Designing a minibinder against a bacterial nucleotidyltransferase domain-containing protein

The site on this bacterial nucleotidyltransferase domain-containing protein posed a problem of mixed chemistry. Its largely helical surface placed methionine and aromatic side chains among aspartates and glutamates, so a binder had to cover greasy patches without leaving the neighboring charges stripped of water and partners.

Target sequence: MNIQEITDKLFPVLHGLKEMQIAYLFGSHATGEARKTSDIDIAIVAPELTLDGYMKLWAKVTKAVGTEKIDLVTMGDKPASFRYEVVKEGNVIYCKDDALLNDFEMKTWQEYMDFKHIRAIYRRNFYEGLRHGI

Starting sequence of the 93-residue binder: MSSRRLSDEQFDRLAELYAELTGVSREEAARILREKAPDRDATGVFMLVSGARTKASGKSKLSFEQRQRLKKLRFSDDFDEEDFEELVRILRQ

Computed backbone of the complex, before any changes:
């Protein structure tokens, strides 16, 4: 099942959910490297979605695509590195509002760059400390 | 650690576009872009200008193809001058 087919099947489900802000298709299906046994990886931004709403959404998604091999994850509770990977490599299959999408992706990029910068500083300082400690 | 840094000319053109989209002065646009996208990082500046475009009055909604192309240009590791001109062309539509 290709990206367009997945997008078309899921659009009515995603559009019909008031809490849905953004949905991405990511992983092997987004890169075209999917195998028969690959999960369909979907990441959502829906901060007002309840646990009950999530369970109902999962059921509707599996019915719409015709498989239970679905990985449906929420973006809001993920680290910046994970969120940035989805933003960078994934495909937007639904967004409620283009401005909202841009704001989310900008924030994700900023948080990722802050994380990456801090890691680079610590790695450099550790290496320099090791050499001087010799 | 290669960073995609805009040239002075590229930055100035995007700051001018940002100013047009937001209604702030050219100088204020440049200050905002430098503050929020340090080191003139191409990805950050492109996202700021894209965000301003989505909020601007009189700009039509980009097509799915245009959005996908813009995303690819924003995150490309081998961004060149033709890619920059294409990105600006999309944002000005």
């Amino acid at each position: 099942m290709n990206i367009q087919e997945i997008t078309d099947k899921l659009f009515p489900v995603l559009h019909g959910l008031k809490e849905m802000q953004i949905a991405y298709l990511f992983g092997s299906h987004a890169t075209g490297e999917a195998r028969k046994t690959s999960d369909i990886d979907i990441a959502i931004v829906a901060p007002e979605l309840t646990l009950d709403g999530y369970m109902k959404l999962w059921a509707k998604v599996t019915k719409a695509v015709g498989t239970e091999k679905i990985d449906l994850v929420t973006m809001g509770d993920k680290p910046a590195s994970f969120r940035y990977e989805v933003v960078k490599e994934g495909n937007v299959i639904y967004c409620k509002d283009d401005a909202l999408l841009n704001d989310f992706e900008m924030k994700t990029w900023q948080e990722y760059m802050d994380f990456k910068h801090i890691r680079a500083i610590y790695r450099r300082n550790f290496y320099e400390g090791l050499r001087h400690g010799i | 650690m290669s960073s995609r840094r805009l040239s002075d000319e590229q930055f100035d053109r995007l700051a001018e576009l940002y100013a047009e989209l937001t209604g702030v002065s050219r100088e204020e646009a440049a200050r905002i872009l430098r503050e929020k996208a340090p080191d003139r990082d191409a990805t950050g500046v492109f996202m700021l200008v894209s965000g301003a475009r989505t909020k601007a009055s009189g700009k039509s909604k980009l097509s799915f193809e245009q959005r996908q192309r813009l995303k690819k240009l924003r995150f490309s590791d081998d961004f060149d001058e033709e890619d920059f001109e294409e990105l600006v062309r999309i944002l000005r539509q």

All structures and changes in binding described here came from computation, and none was measured.

In the starting model, binder helix 3 lay along a target helix, with M47 against target E105, M106 and W109, and L48 against target M106. From binder helix 4, K71 hydrogen-bonded to the target backbone and F75 rested on target Y84, V87 and K88. Each variant was made from the best design so far and compared with it. Residues belong to the binder unless identified as the target's.

1. K71R left the binder about equally good in predicted binding. The arginine in helix 4 kept the lysine's hydrogen bonds to the backbone of target V87 and G90, and added contact with target V92 and a salt bridge to target E105. A guanidinium group can engage several partners at once, but here the extra contacts brought no clear advantage, and the starting design was retained.

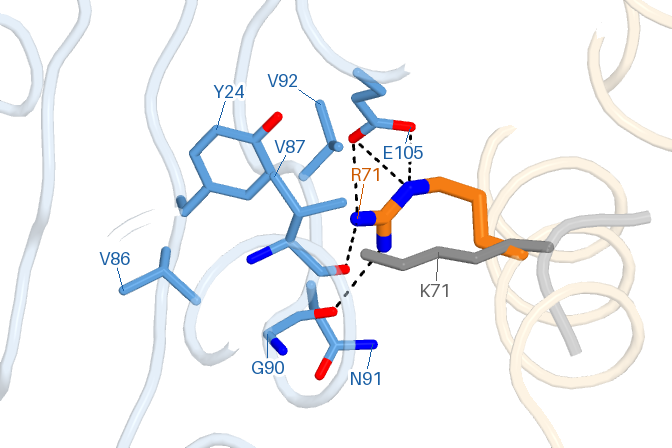
K71R, with the old side chain in gray, the new one in orange, and target residues including V87, G90, V92 and E105 in blue. Each close-up shows one of several predicted models, with close polar atoms joined by dashes; only those that persist from model to model count as bonds in the text.

2. For binding to the target, K71F was predicted to be detrimental. The ring lay against target V87 and E105 but could not reproduce the lysine's hydrogen bonds to the backbone of target V87 and G90. This suggested that the position needed a hydrogen-bond donor more than hydrophobic bulk. Lysine stayed.

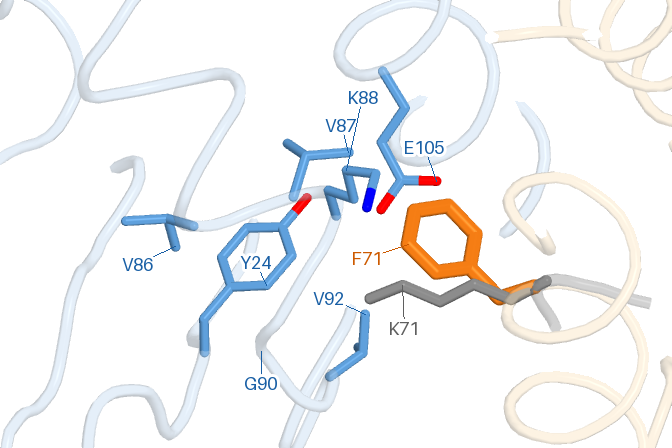
K71F among target residues including V87, G90 and E105.

3. K61R/F64I was computed to be roughly neutral for binding. In the loop before helix 4, K61 had only grazed target D98, whereas arginine formed a salt bridge with it and hydrogen-bonded to the backbone of target C95 and K96. Position 64 in helix 4 remained marginal near target V92, and F75 lost contact with target V87. The new polar contacts may have done little more than replace bonds to water. Neither mutation was kept.

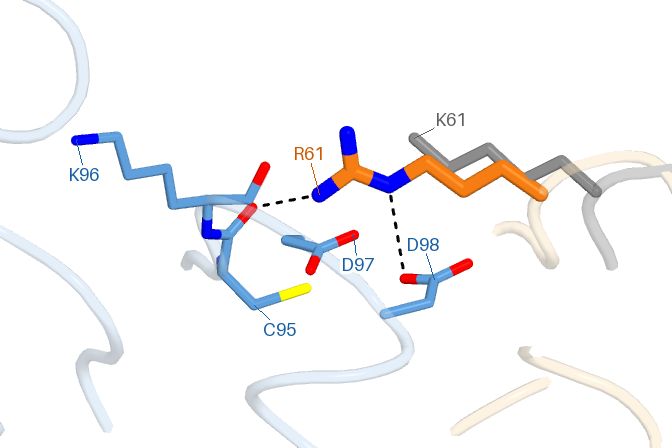
K61R beside target C95, K96, D97 and D98.

4. What D8E/K36Q did to predicted binding was essentially nothing. Position 8 in helix 1 had no persistent contact with the target as either acid. In helix 2, K36 had brushed target M106, W109 and Q110, and glutamine brushed only the tryptophan. Both mutations seemed too peripheral to matter, and they were dropped.

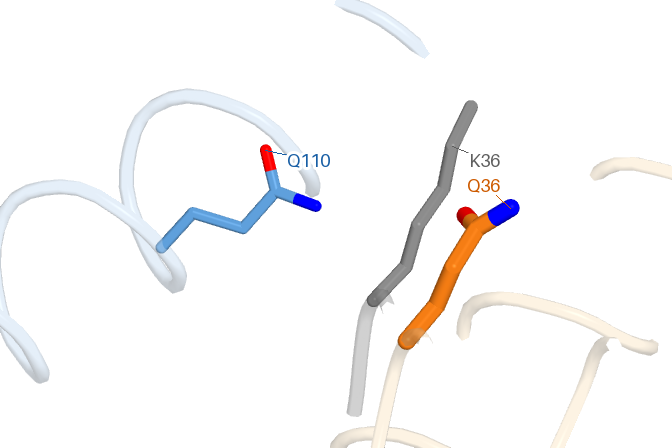
K36Q near target Q110.

5. For S50A/R74A, the computed binding outlook was positive. Position 50 in helix 3 stayed in glancing contact with target N102, while shortening R74 in helix 4 removed its faint contacts with target N102 and E105. Elsewhere, R67 settled against target L101, and F75 gained contact with target W109 as M47 lost it. Alanine may have stabilized the helices or let neighbors settle differently, but neither mutation could be credited alone. This became the best design so far.

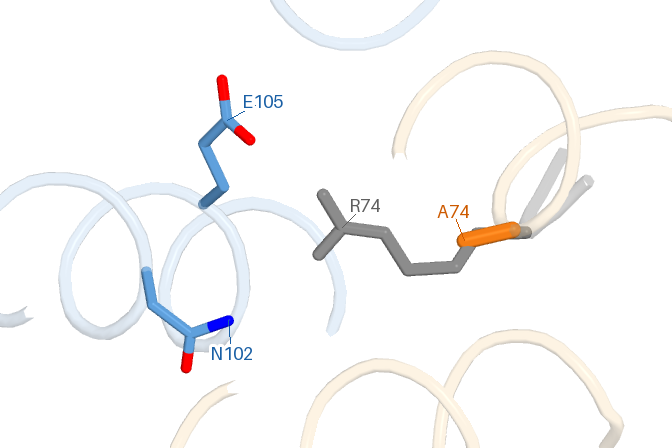
R74A with target N102 and E105.

6. With K36F/F75L, the interface was predicted to bind worse. Phenylalanine at 36 lost the lysine's light contacts with target M106 and Q110. Leucine at 75 touched target V87 and K88 but no longer reached target Y84 or W109, although M47 regained the tryptophan. Lost aromatic packing was a plausible cause, though the paired mutation left that uncertain. The variant was set aside.

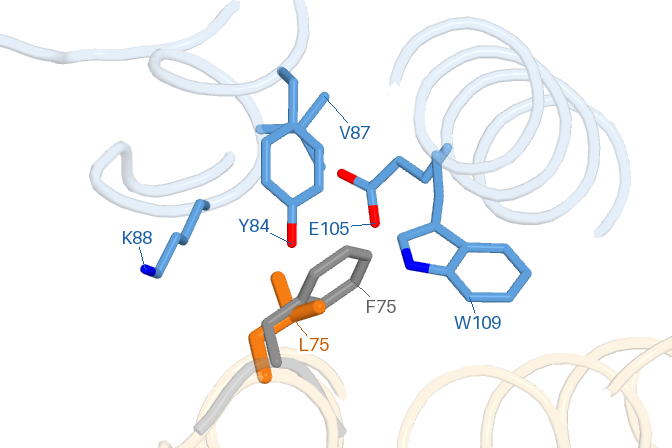
F75L among target Y84, V87, K88, E105 and W109.

7. G44N/K61A left a far weaker predicted binder, which could not be placed reliably on the target. G44 in helix 3 had sat just within reach of target M106 and W109, and K61 had leaned on target D98. An asparagine may not have fitted where glycine let the helices approach, but there were no trustworthy new contacts to check this against. Both mutations were discarded.

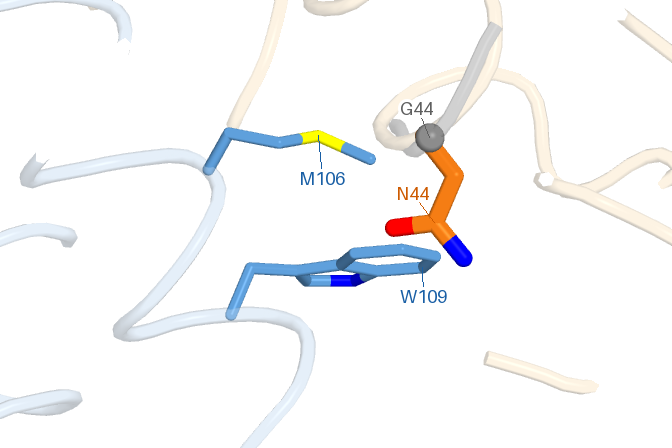
G44N laid onto the earlier design's pose, beside target M106 and W109.

8. For modelled binding, F64Y/F75D was highly detrimental, and no dependable arrangement of the complex emerged. Beforehand, F64 had rested on target V92 and F75 on target Y84, V87 and W109. Putting a carboxylate into that hydrophobic patch would probably be costly, although the added hydroxyl at 64 could also have contributed. Both phenylalanines stayed.

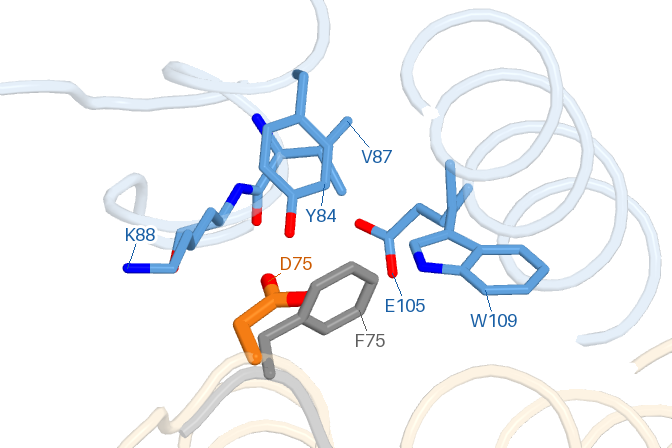
F75D superimposed on the earlier design's pose, with target Y84, V87, K88, E105 and W109.

9. M47K/K61L was predicted to be very unfavorable for binding, and the binder's position became uncertain. M47 had lain against target N102, E105 and M106, with a backbone hydrogen bond to the asparagine, while K61 had contacted target D98. Despite the nearby glutamate, a charged lysine at 47 may have been hard to bury, though its effect could not be separated from that of K61L. Neither was carried forward.

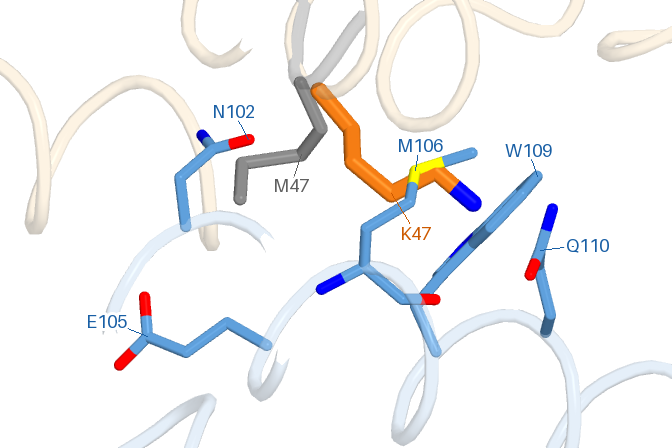
M47K laid onto the earlier design's pose, near target N102, E105, M106 and W109.

10. What L48D/F75V did to predicted binding was reduce it sharply, leaving no reliable model of the complex. L48 had covered target M106, and F75 had spanned target Y84, V87 and W109. Aspartate is a poor partner for methionine, and valine lacks the reach of phenylalanine, so either mutation could have undone a hydrophobic contact. The pair was rejected.

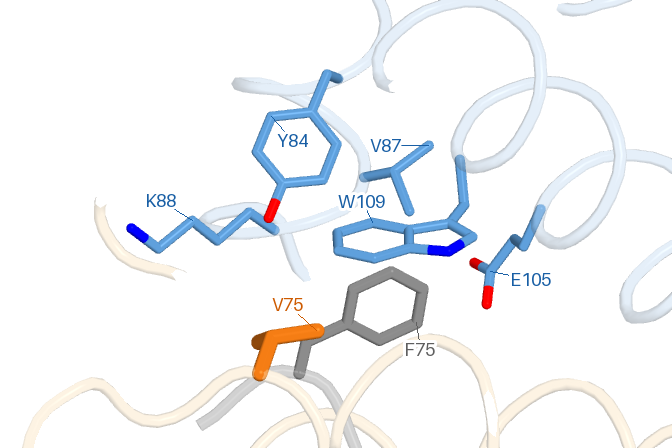
F75V with target Y84, V87, K88, E105 and W109.

11. For K61N/L62K, the modelled binding outlook was negative. Within this loop, the shorter asparagine only skimmed target D98, where K61 had made fuller contact, and position 62 stayed at the fringe of the same aspartate. K55 in helix 3 also drew away from target A99. This edge of the interface appeared to loosen, and the loop was left as it was.

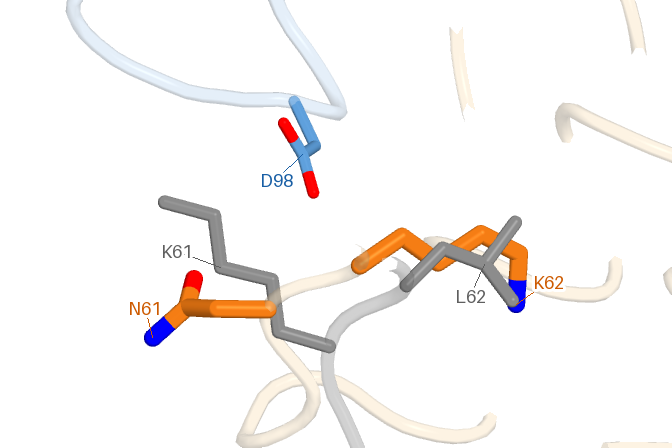
K61N and L62K beside target D98.

12. With L48I/L62K, the interface was computed to bind worse. Isoleucine, branched closer to the backbone, hardly reached target M106, which leucine had covered. Position 62 still only grazed target D98, while K55 lost contact with target A99 and K61 with target D98. Shape at 48 may have mattered, but L62K was shared with the previous variant and was also suspect. Neither mutation was kept.

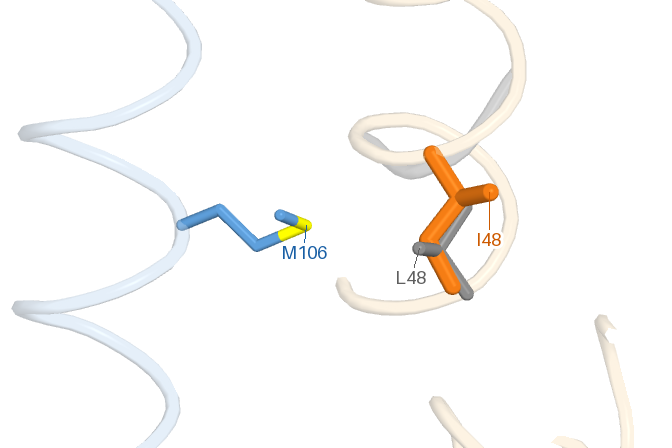
L48I next to target M106.

13. G51A/R67A left the binder weaker by prediction. Alanine at 51 in helix 3 kept the backbone hydrogen bond to target N102 and added contact with target M106, while truncating R67 in helix 4 largely removed its contact with target L101. M47 lost its hydrogen bond to target N102, K55 its contact with target A99, and K71 a salt bridge it had acquired with target E105. New contacts from F64 to target I93 and from K72 to target N91 apparently did not compensate, and the variant was dropped.

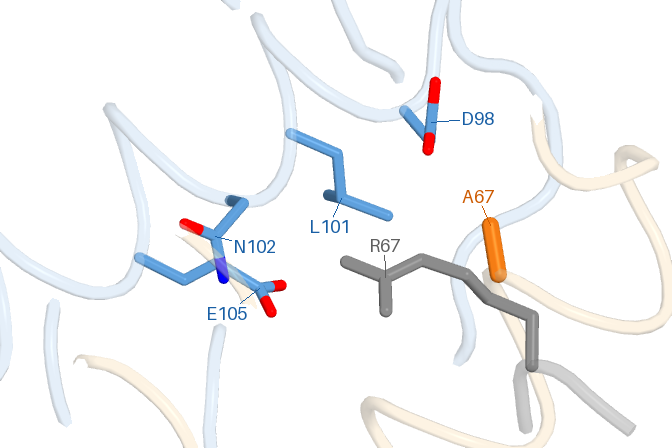
R67A among target D98, L101, N102 and E105.

14. For predicted binding, K71R, now made alongside the retained S50A/R74A, was highly beneficial. Arginine preserved the salt bridge to target E105 and the hydrogen bond to the backbone of target V87, gave up the one to target G90, and lay against target V92 and E105. F75 exchanged contact with target W109 for target E105. The same mutation had been neutral in variant 1. Perhaps removing R74 had freed room or eased charge repulsion, but the contacts alone did not explain the size of the gain. This became the best design so far.

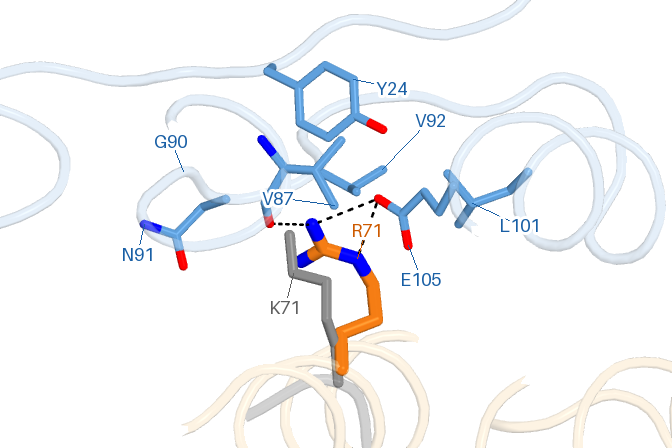
K71R with target residues including V87, G90, V92, L101 and E105.

15. G51R was unfavorable for computed binding. Glycine had been only lightly in touch with target N102, whereas arginine pressed against target N102 and D103 and formed a salt bridge with the latter. A bulky side chain may have hindered the close approach of the helices by more than its contacts repaid. Glycine stayed.

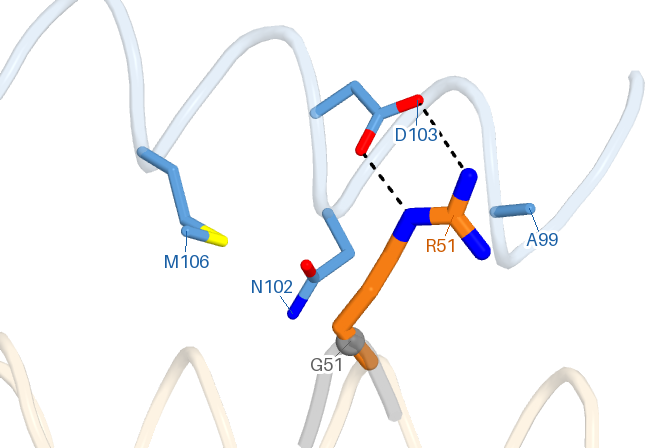
G51R facing target A99, N102, D103 and M106.

16. What P38R/M47L did to predicted binding was improve it. P38, in the loop before helix 3, had made no lasting contact. Arginine stretched across target W109 and M113, hydrogen-bonded to the backbone of target Q110 and formed a salt bridge with target D114. Leucine at 47 kept the backbone hydrogen bond to target N102 while shifting its packing from that residue to target M106 and W109. Either the wider interface or the better hydrophobic match could have been responsible, and both mutations entered the best design so far.

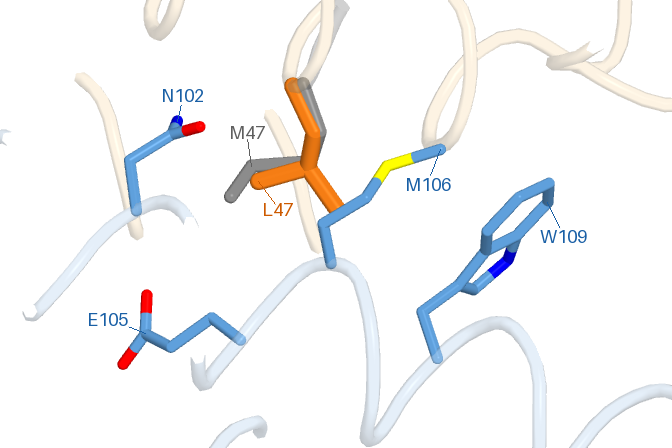
M47L among target N102, E105, M106 and W109.

17. For L48V/G51L, the predicted binding outlook was negative. Valine still contacted target M106, and leucine at 51 reached target N102 and D103, where glycine had made little contact. T54 also met target N102, but L47 lost its hydrogen bond to that residue and R38 slipped off target M113. Bulk at 51 again may have displaced helix 3, though valine's poor helix propensity offered another explanation. The variant was not kept.

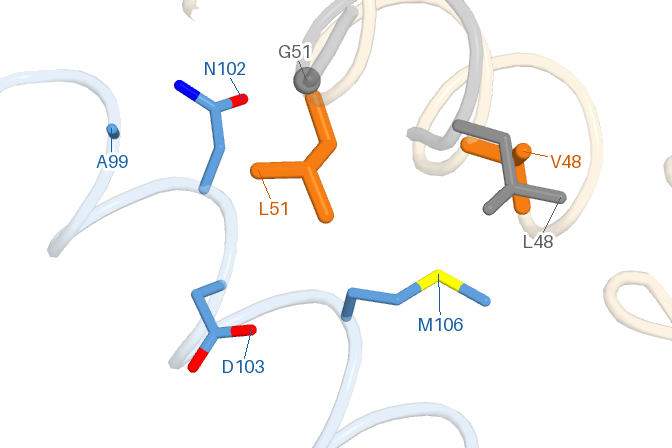
G51L and L48V with target A99, N102, D103 and M106.

18. With L47R, the modelled interface bound far worse. Arginine hydrogen-bonded to target N102, paired with target E105 and still touched target M106, but lost leucine's contact with target W109. R38 also left target M113, and F75 lost a backbone hydrogen bond to target K88, while F64 gained contact with target V92. As suspected for lysine here, burying a charge probably cost more than a salt bridge could return. Leucine was retained.

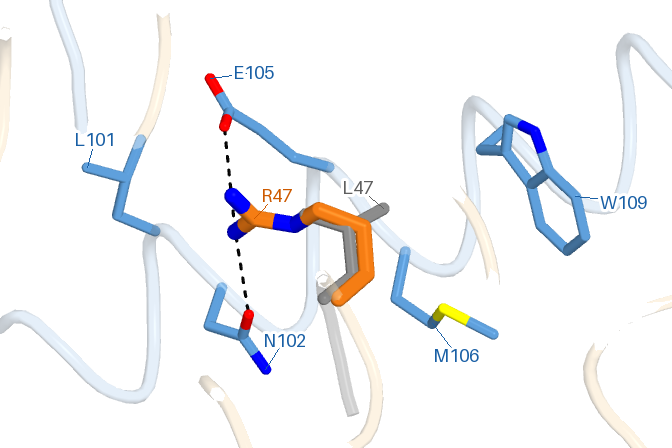
L47R among target L101, N102, E105, M106 and W109.

19. A30R/K55R left an about equally good predicted binder. Position 30 in helix 2 stayed clear of the target. In helix 3, R55 made a salt bridge with target D103, which lysine had only brushed. An ion pair at the rim competes with water, which may explain the lack of benefit. Neither mutation was adopted.

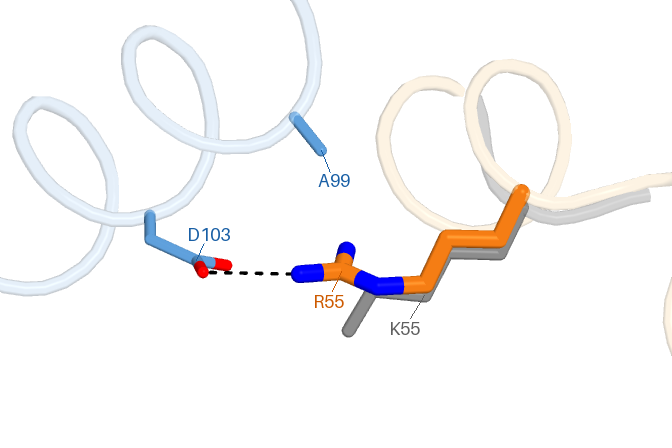
K55R beside target A99 and D103.

The best design overall was variant 16, which carried P38R/M47L/S50A/K71R/R74A. It was predicted to bind far better than the starting design, and its interface was modelled with confidence.

Final sequence: MSSRRLSDEQFDRLAELYAELTGVSREEAARILREKARDRDATGVFLLVAGARTKASGKSKLSFEQRQRLRKLAFSDDFDEEDFEELVRILRQ

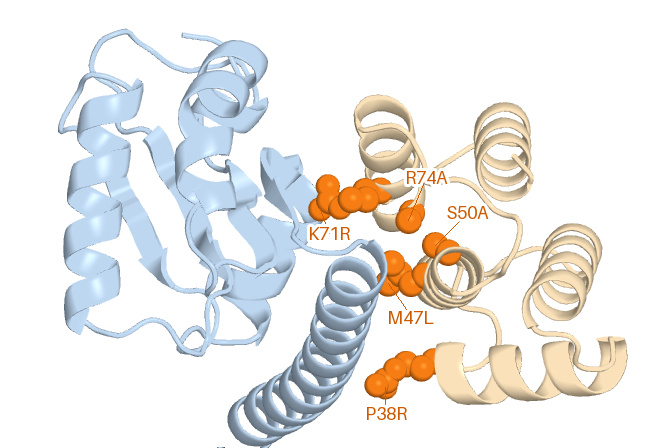
The whole final complex, with the target in pale blue, the binder in pale orange and the side chains that differ from the start as orange spheres.

Taken together, the predictions favored a hydrophobic center, with L47 on target M106 and W109, L48 on target M106, and the aromatic F75 on target Y84, V87 and K88. Beside it they favored arginine at 71, bonding to the backbone of target V87 and pairing with target E105, although its advantage appeared only with alanines at 50 and 74. Arginine at 38 extended the interface to target M113 and D114, but was tested only together with M47L.

The predictions also favored keeping glycine at 51 and, less certainly, at 44, where helix 3 ran close to the target. They argued against a positive charge at 47 and phenylalanine at 71 and, from paired mutations only, against replacing L48 or shrinking F75. Extra salt bridges from 55 and 61 to target D103 and D98 brought no evident gain, so the models appeared to reward charged side chains only where they fitted without disturbing the hydrophobic center.